# Antibody variants against a PD1-like DNA-binding protein

The target was a predicted DNA-binding protein with a PD1-like motif, from the TACK group of archaea. The modelled site lay mostly on strands and mixed aromatic, aliphatic and charged side chains.

Target sequence: MRSFDLKRVHLLRVDQGKEVLSEILRVCDENNIKAAIIIGLGLLSRSKIAFFDIETQSYRYMNVEEPMELASLVGNVSLKEGKPFAHVHVVLGDGRRALAGHLVEGYVGGTVEITIFELEGELVRDIVSGGLVLLNV

Starting antibody Fv: VH: QVQLVQSGAEVKKPGASVKVSCKASGYTLTGFHINWMRQAPGQGLEWMGWINTNDGKITYADKFQGRVTFTLDTSISTAYMELSRLRSDDTAVYYCARLFFDPLDDRDYWGQGTLVTVSS VL: DVVMTQSPLSLPVTLGQPASISCRSSQSLLKDEVESYLHWYLQKPGQSPQLLIYLVSLRASGVPDRFSGSGSGTDFTLKISRVEAEDVGVYYCMQDSYYPITFGQGTKLEIK

Co-folded model of the target and the binder:
């Protein structure tokens, strides 16, 4: 377990046509943000998500071609190989169903609003014991 | 640095068996599938199957069912592929690989390959 | 088994020019809302295969942006916007939507 002090809260609007993860990482890189918690909401016109499928013991990747509400975006920003990296999970909804998983990419369909809670210091994601790419805490 | 290091080249006679090792360094052989592929000289890649390093479950490609065996020795982070009743058309470079699996790590890791030559 | 058919099998290209490789599957790689598990590999001379593109269009880490992938269903394309000397090798498409995992025959890219 590692503890961090809060440094600054940033509000980011991601406009239609932009890819959400790329924009978060661009902003983090430009502002030298090396550790953060992120939350967000909005609308995605299309996206890709991943989830672990117990039956196949592997990740299943889904291409979601219809507009969906970004009901929840939760994740963190860390350094991976010296560059900002976002680990993000989402809940997508259309009023009848919800799809949830790891966000691989998401294109904004109207607007997405992201809050970045910048932490003091650095958070590193690296290969640790066991050969996995894990958060170093 | 994740690496898969395979055993050296082998020359075998028809009817014999070969056992190729695949040792992981930089990570423990758990939580991922180890795939086995082969490539005959001048030919493309052919998938032989995989073993789940977490629970030991195996899928063999039908073509190799009954002739191939995958095993693990987790104490030394090593996977094995044994092919029996060798024929001349089993001459190939054999690869082990951890194929893309985790959305947090978009890399494959392939062994360097093991040439198995089957000749009389 | 899903047969993966690549075209062309031999691709001589002038340095700096674009290149395009086609891959067609014998059946759709789409299953319900599941993404097509179609990937592209480059095997440079004397080396193991290396991942270039995964899930049709996503570039693997460290792969230059001159490489792009597209397609859906049964038809997929790898494009190189400007061929460089380091791009020489054999390109394979691979599907992982169905078992057994299957590869295309390979496309040998050469500088002419």
């Amino acid at each position: 377990m590692r503890s961090f002090d809060l440094k600054r809260v940033h509000l980011l609007r991601v406009d239609q046509g932009k890819e959400v993860l790329s924009e978060i990482l661009r902003v983090c890189d430009e502002n030298n943000i090396k550790a953060a918690i992120i939350i967000g909401l909005g609308l995605l016109s299309r996206s890709k998500i991943a989830f672990f499928d117990i039956e196949t013991q592997s990740y299943r990747y889904m291409n979601v071609e219809e507009p969906m509400e970004l009901a929840s975006l939760v994740g963190n920003v860390s350094l991976k190989e010296g560059k900002p990296f976002a680990h993000v999970h989402v809940v997508l909804g259309d009023g009848r169903r919800a799809l949830a998983g790891h966000l691989v990419e998401g294109y904004v369909g109207g607007t997405v609003e992201i809050t970045i809670f910048e932490l003091e210091g650095e958070l590193v994601r690296d290969i640790v014991s066991g050969g996995l790419v894990l958060l170093n805490v | 640095q994740v690496q898969l290091v395979q055993s050296g080249a082998e020359v075998k006679k028809p009817g014999a068996s070969v056992k190729v090792s695949c040792k992981a360094s930089g990570y423990t052989l758990t939580g991922f599938h180890i795939n086995w592929m082969r490539q005959a000289p001048g030919q493309g890649l052919e998938w032989m199957g995989w073993i789940n390093t977490n629970d030991g479950k195996i899928t063999y490609a039908d073509k190799f069912q009954g002739r191939v065996t995958f095993t693990l020795d987790t104490s030394i982070s090593t996977a094995y592929m044994e092919l029996s009743r060798l024929r001349s058309d089993d001459t190939a470079v054999y690869y082990c690989a951890r194929l893309f699996f985790d959305p947090l790590d978009d890399r494959d890791y392939w062994g360097q390959g093991t040439l198995v030559t089957v000749s009389s | 088994d899903v047969v993966m058919t690549q075209s062309p099998l031999s691709l001589p290209v002038t340095l700096g020019q674009p290149a395009s490789i086609s891959c067609r599957s014998s059946q759709s790689l789409l299953k319900d809302e599941v993404e097509s598990y179609l990937h592209w590999y480059l095997q440079k001379p004397g080396q193991s295969p290396q991942l270039l593109i995964y899930l049709v269009s996503l570039r693997a880490s460290g792969v230059p942006d001159r490489f792009s992938g597209s397609g859906s269903g049964t038809d997929f394309t790898l494009k190189i916007s400007r061929v460089e000397a380091e791009d020489v090798g054999v390109y394979y498409c691979m599907q992982d939507s169905y078992y057994p995992i299957t590869f295309g025959q390979g496309t040998k890219l050469e500088i002419k």

Structures and outcomes alike were computed, so every verdict on binding was a prediction from a modelled interface, not a measurement. H: and L: mark the antibody's heavy and light chains, unprefixed residues belong to the target, and numbering is sequential along each chain. Each variant was made from and compared with the baseline, the best design up to that point.

## H:F101T and L:E35L

H:F101 rested against F52, S58 and Y59. L:E35 formed a salt bridge with K48, shared a backbone hydrogen bond with Y61 and touched N63. The variant scored below the baseline and could not be placed reliably on the target. Leucine cannot pair with the charge of K48, a possible cause.

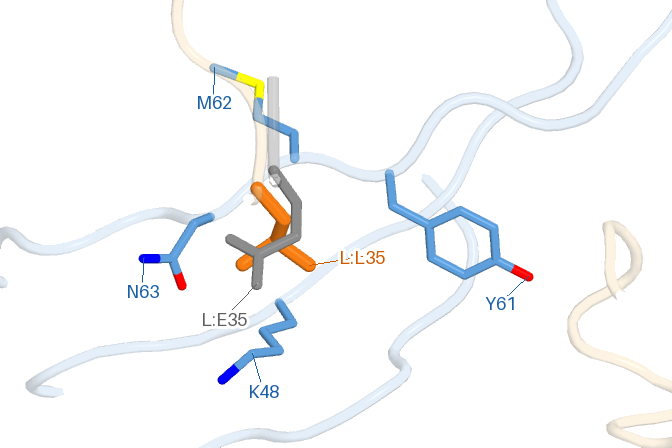
L:E35L beside K48, Y61, M62 and N63, with the old side chain gray, the new one orange and target residues blue. In every panel, a dashed line is a polar contact in that particular model; the text goes by what most predictions agree on, which may be fewer bonds.

## H:F32L and H:H33S

In the first heavy-chain loop, H:F32 lay against L132 and H:H33 grazed T56 and Q57. Replacing both put the score below the baseline. The resulting pose was uncertain, but the two rings may have supported the loop's fit.

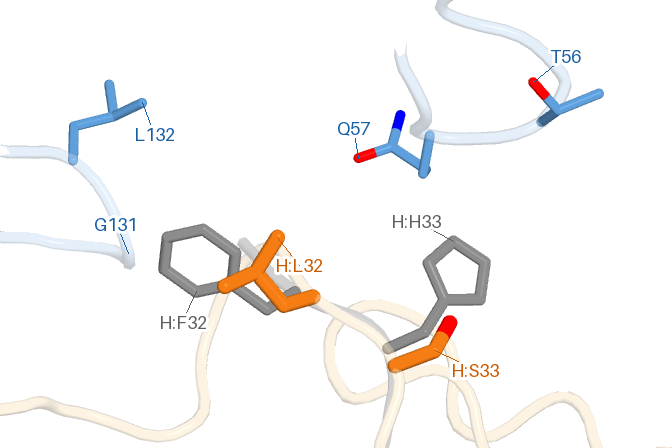
H:F32L and H:H33S with T56, Q57, G131 and L132.

## H:H33N and H:P103N

H:H33 only brushed the target, whereas H:P103, in the third heavy-chain loop, nestled among A50, Y59, Y61 and H102. This pair scored below the baseline, with no dependable pose. Polar, flexible asparagine was probably a poor substitute for proline among aromatic rings.

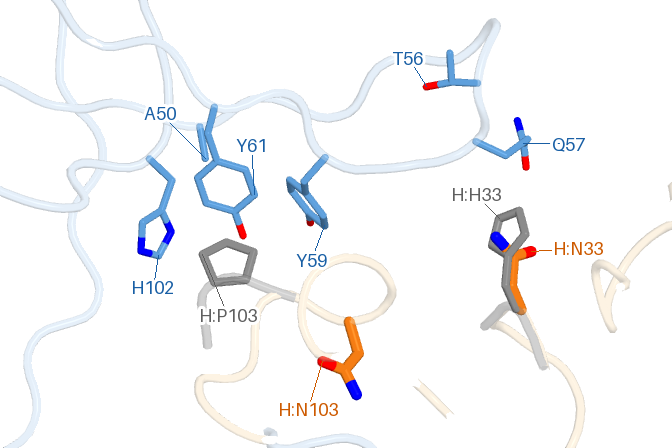
H:P103N and H:H33N laid onto the baseline's pose, with A50, T56, Q57, Y59, Y61 and H102.

## H:D102A and L:V34I

H:D102 made glancing contact with Y59 and Y61, as did L:V34 with R60, Y61 and M62. The score fell below the baseline. No trustworthy complex emerged, and those faint contacts did not explain the result.

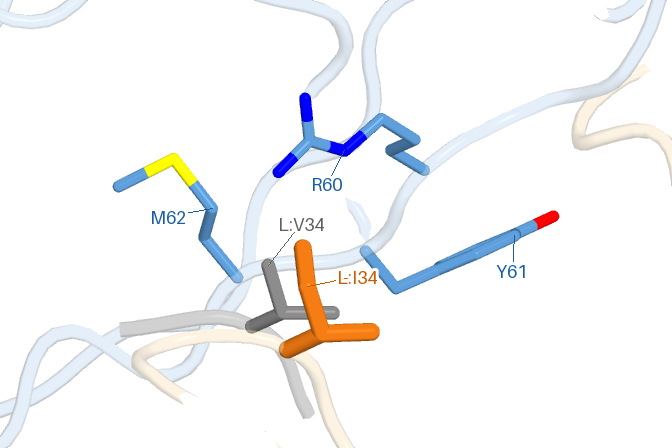
L:V34I near R60, Y61 and M62.

## H:D55Y and L:L58N

Each position sat in its chain's second binding loop, H:D55 skimming Q57 and L:L58 leaning on K48. The variant scored below the baseline. Its placement was unclear, though asparagine may have lost leucine's contact with the nonpolar stem of K48.

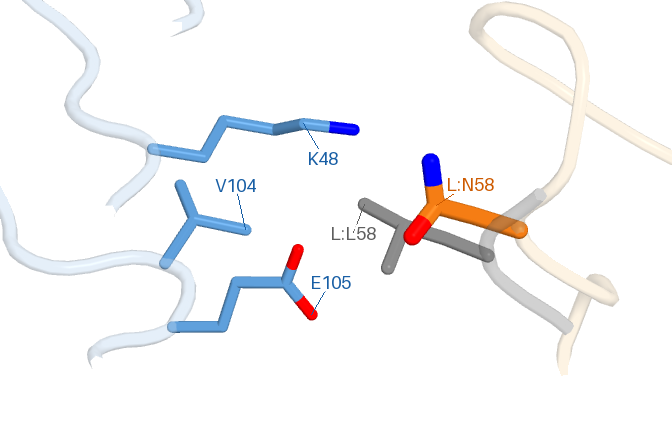
L:L58N with K48, V104 and E105.

## H:P103L and L:D32N

H:P103 contacted A50 and the neighbouring aromatic rings, while L:D32 just reached R60. Together the mutations scored below the baseline and left the pose unresolved. Losing proline's compact ring or a negative charge near R60 could have been responsible.

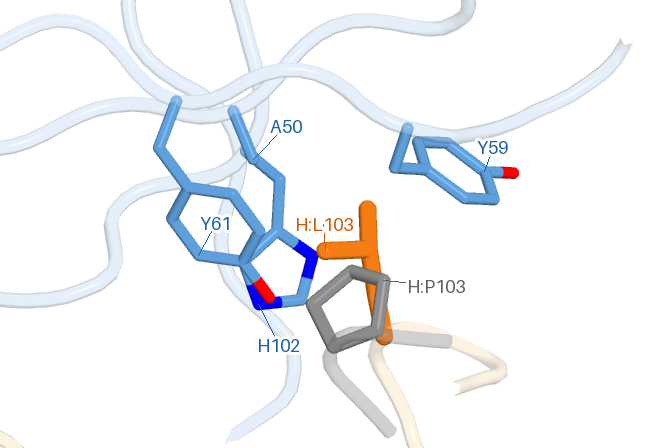
H:P103L among A50, Y59, Y61 and H102.

## H:D55K and H:F101T

H:D55 lay at the edge of Q57, and H:F101 covered F52, S58 and Y59. This variant scored above the baseline, which was still the starting design, and replaced it.

H:K55 settled against Q57. H:T101 hydrogen-bonded to the Y59 backbone and, through its own backbone, to Y61, while H:H33, H:N52 and H:D102 gained contacts. The smaller threonine plausibly let the loop approach the target strand. It had scored below the start when paired with L:E35L, so the accompanying mutation mattered.

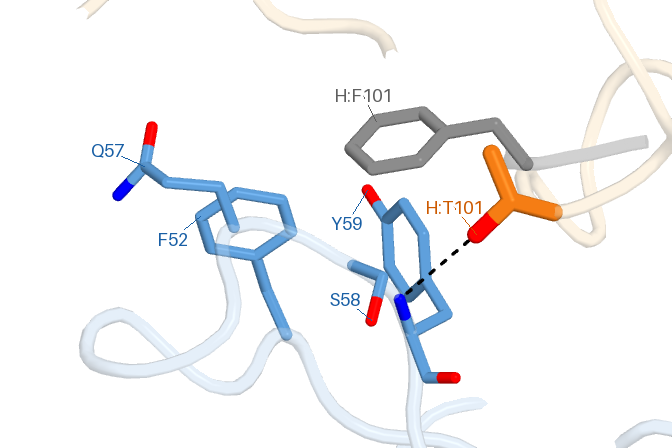
H:F101T beside F52, Q57, S58 and Y59.

## H:Y27W and L:Y37K

H:Y27 touched G131, and L:Y37 lay against Y61 while hydrogen-bonding to its backbone. The score dropped far below the baseline, and no reliable pose was found. Loss of that double hold on Y61 was a plausible cause, although the bulkier tryptophan could have contributed.

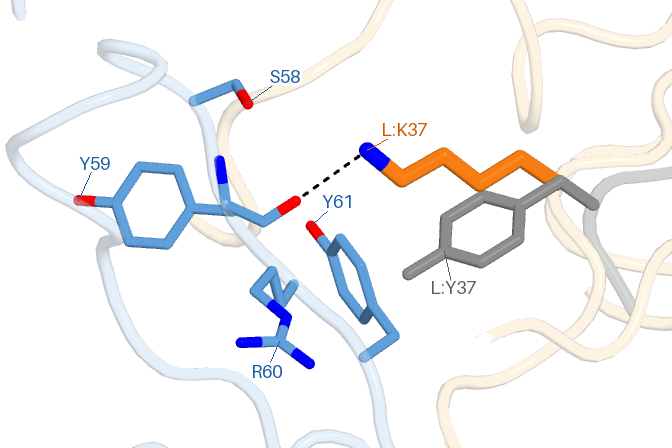
L:Y37K with S58, Y59, R60 and Y61.

## H:L104F and L:V34D

H:L104 sat among F85, H87, H102 and V133, its backbone hydrogen-bonded to K80. L:V34 touched M62 and shared a backbone hydrogen bond with N63. Scoring above the baseline, both mutations were carried forward.

Both residues kept those contacts, and L:D34 added a salt bridge with R60. Elsewhere, L:L58 reached E105, while some contacts disappeared, including the bond from H:T101 to Y59. The gain may have come from the new charge pair, a fuller fit in the aromatic patch, or both.

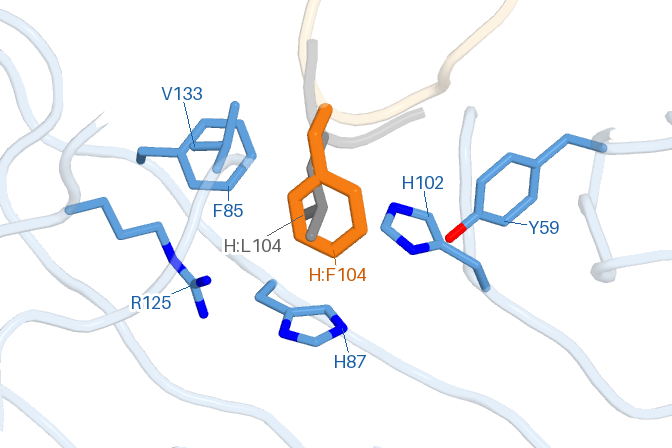
H:L104F with Y59, F85, H87, H102, R125 and V133.

## H:F100Y and H:D105A

H:F100 pressed against Y61, and H:D105 scarcely reached K80. The variant scored below the baseline. Neither new residue held a steady contact, and H:F104 lost V133, although H:R98 gained a hydrogen bond to the G131 backbone. The added hydroxyl or missing aspartate may have shifted the loop.

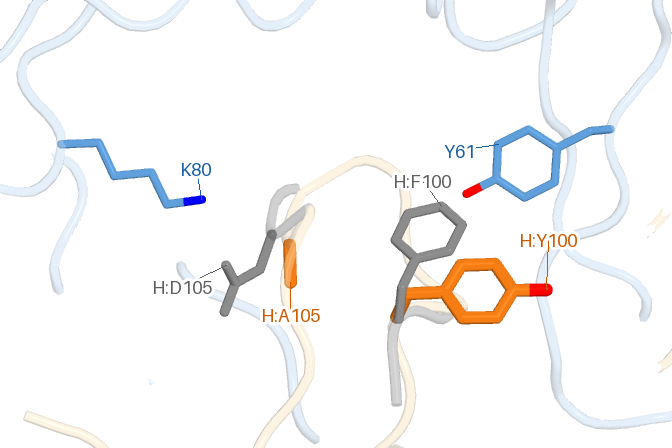
H:F100Y and H:D105A near Y61 and K80.

## H:Y27W and L:Y37P

H:Y27 now only brushed I127, while L:Y37 retained its packing and hydrogen bond with Y61. This combination scored far below the baseline. H:W27 touched G131, but L:P37 made no stable contact, and L:D32, L:D34 and L:E35 each lost an interaction. Proline probably distorted the first light-chain loop as well as removing the aromatic ring.

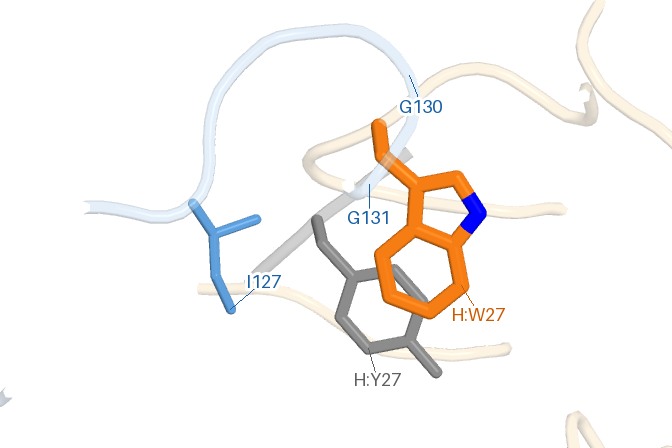
H:Y27W beside I127, G130 and G131.

## H:K55D and L:E35D

H:K55 no longer touched the target consistently. L:E35 paired with K48 and rested on Y61. The variant scored above the baseline and took its place, returning heavy-chain position 55 to aspartate.

H:D55 also lacked steady contact. L:D35 kept the salt bridge, shared a backbone hydrogen bond with Y61 and lay along Y61, M62 and N63. The L:L55 backbone gained a bond to K48, though L:D32 lost its salt bridge to R60 and L:D34 lost M62 and N63. The shorter acid may have drawn its backbone closer to the strand, but it was not tested alone.

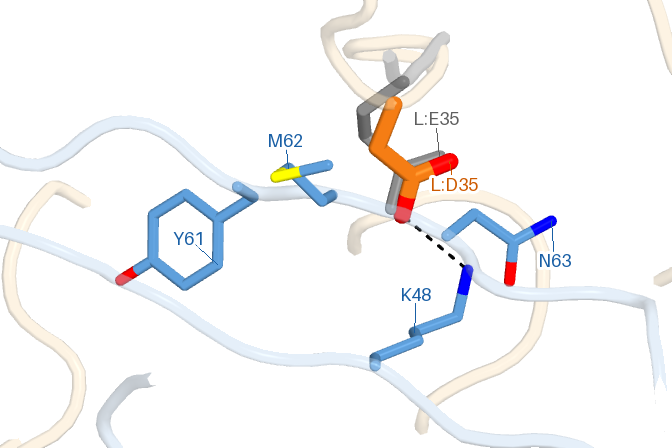
L:E35D with K48, Y61, M62 and N63.

## L:L55F and L:L58G

L:L55 touched Y61 and bonded to K48 through its backbone, while L:L58 spanned K48 and E105. The score landed far below the baseline. L:F55 kept Y61 but lost the K48 bond, L:G58 had no lasting contact, and H:T101 lost its bond to Y61. Glycine likely left a gap, and phenylalanine may have crowded Y61.

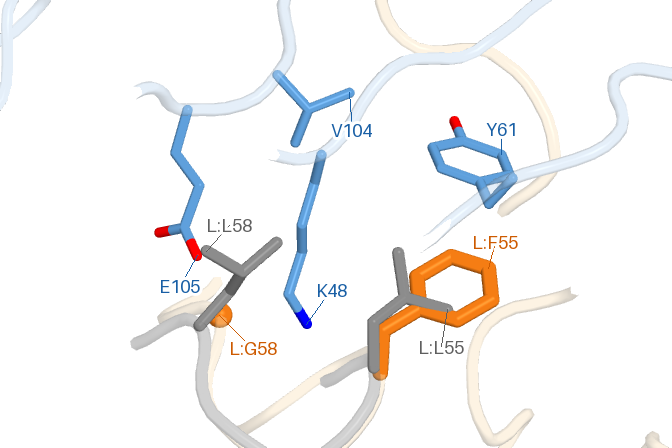
L:L55F and L:L58G near K48, Y61, V104 and E105.

## L:Y37W and L:L58E

L:Y37 held Y61 by packing and a hydrogen bond, and L:L58 lay across K48 and E105. These mutations scored far below the baseline.

L:W37 still touched Y61 but lacked the hydrogen bond. L:E58 formed a salt bridge with K48, yet sat close to the likewise negative E105. R60 switched its salt bridge from L:D34 to L:E33, and H:P103 lost Y61. Repulsion and a disturbed fit around Y61 probably outweighed the new charge pairs.

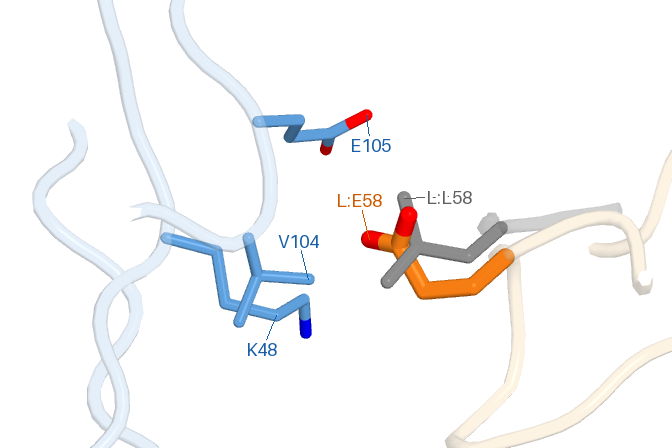
L:L58E beside K48, V104 and E105.

## H:F32K and L:L58Q

H:F32 rested on G131, and L:L58 on K48 and E105. The resulting score was below the baseline. H:K32 still met G131, and L:Q58 touched K48 and hydrogen-bonded to E105. However, H:P103 lost Y61 and H:F104 lost V133, suggesting that the central packing had loosened.

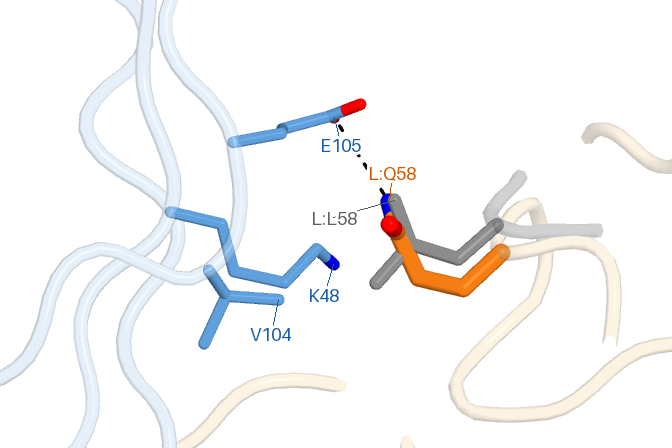
L:L58Q with K48, V104 and E105.

## H:F101T, H:L104F, L:V34D and L:E35D combined

The best design carried these four mutations. It scored far above the start, and its interface was predicted with confidence.

Final sequence: VH: QVQLVQSGAEVKKPGASVKVSCKASGYTLTGFHINWMRQAPGQGLEWMGWINTNDGKITYADKFQGRVTFTLDTSISTAYMELSRLRSDDTAVYYCARLFTDPFDDRDYWGQGTLVTVSS VL: DVVMTQSPLSLPVTLGQPASISCRSSQSLLKDEDDSYLHWYLQKPGQSPQLLIYLVSLRASGVPDRFSGSGSGTDFTLKISRVEAEDVGVYYCMQDSYYPITFGQGTKLEIK

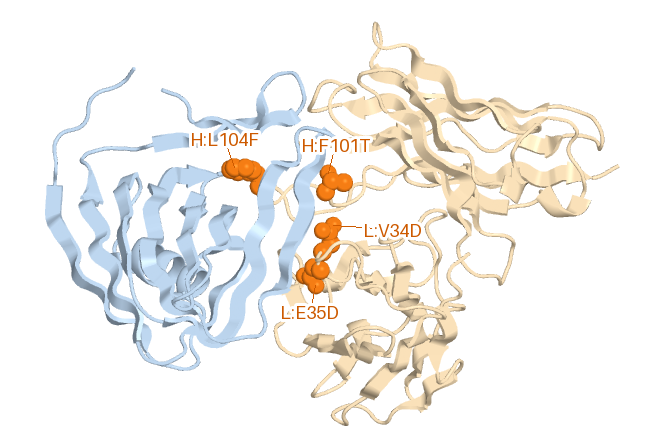
The whole final complex, with the target pale blue, the binder pale orange and side chains that differ from the start as orange spheres.

## What the predictions favored

The predictions favored a binder that surrounded Y61, with packing from H:F100, H:P103, L:Y37 and L:L55 and hydrogen bonds from H:T101, L:D35 and L:Y37. Because mutations came in pairs, individual preferences remained inferences.

The third heavy-chain loop did best with a small threonine at 101, proline at 103 and phenylalanine at 104, facing F85, H87, H102 and V133. The light chain did best with aspartates at 34 and 35, opposite R60 and K48, tyrosine at 37, and nonpolar leucine at 58 across K48 and E105.

The changes to avoid, on these predictions, were replacing L:Y37 or H:P103, removing the charge at L:D35, enlarging L:L55, and making L:L58 tiny, polar or acidic. Phenylalanine was also best retained at H:F32 and H:F100. A new salt bridge or hydrogen bond was not enough in variants that lost packing around Y61.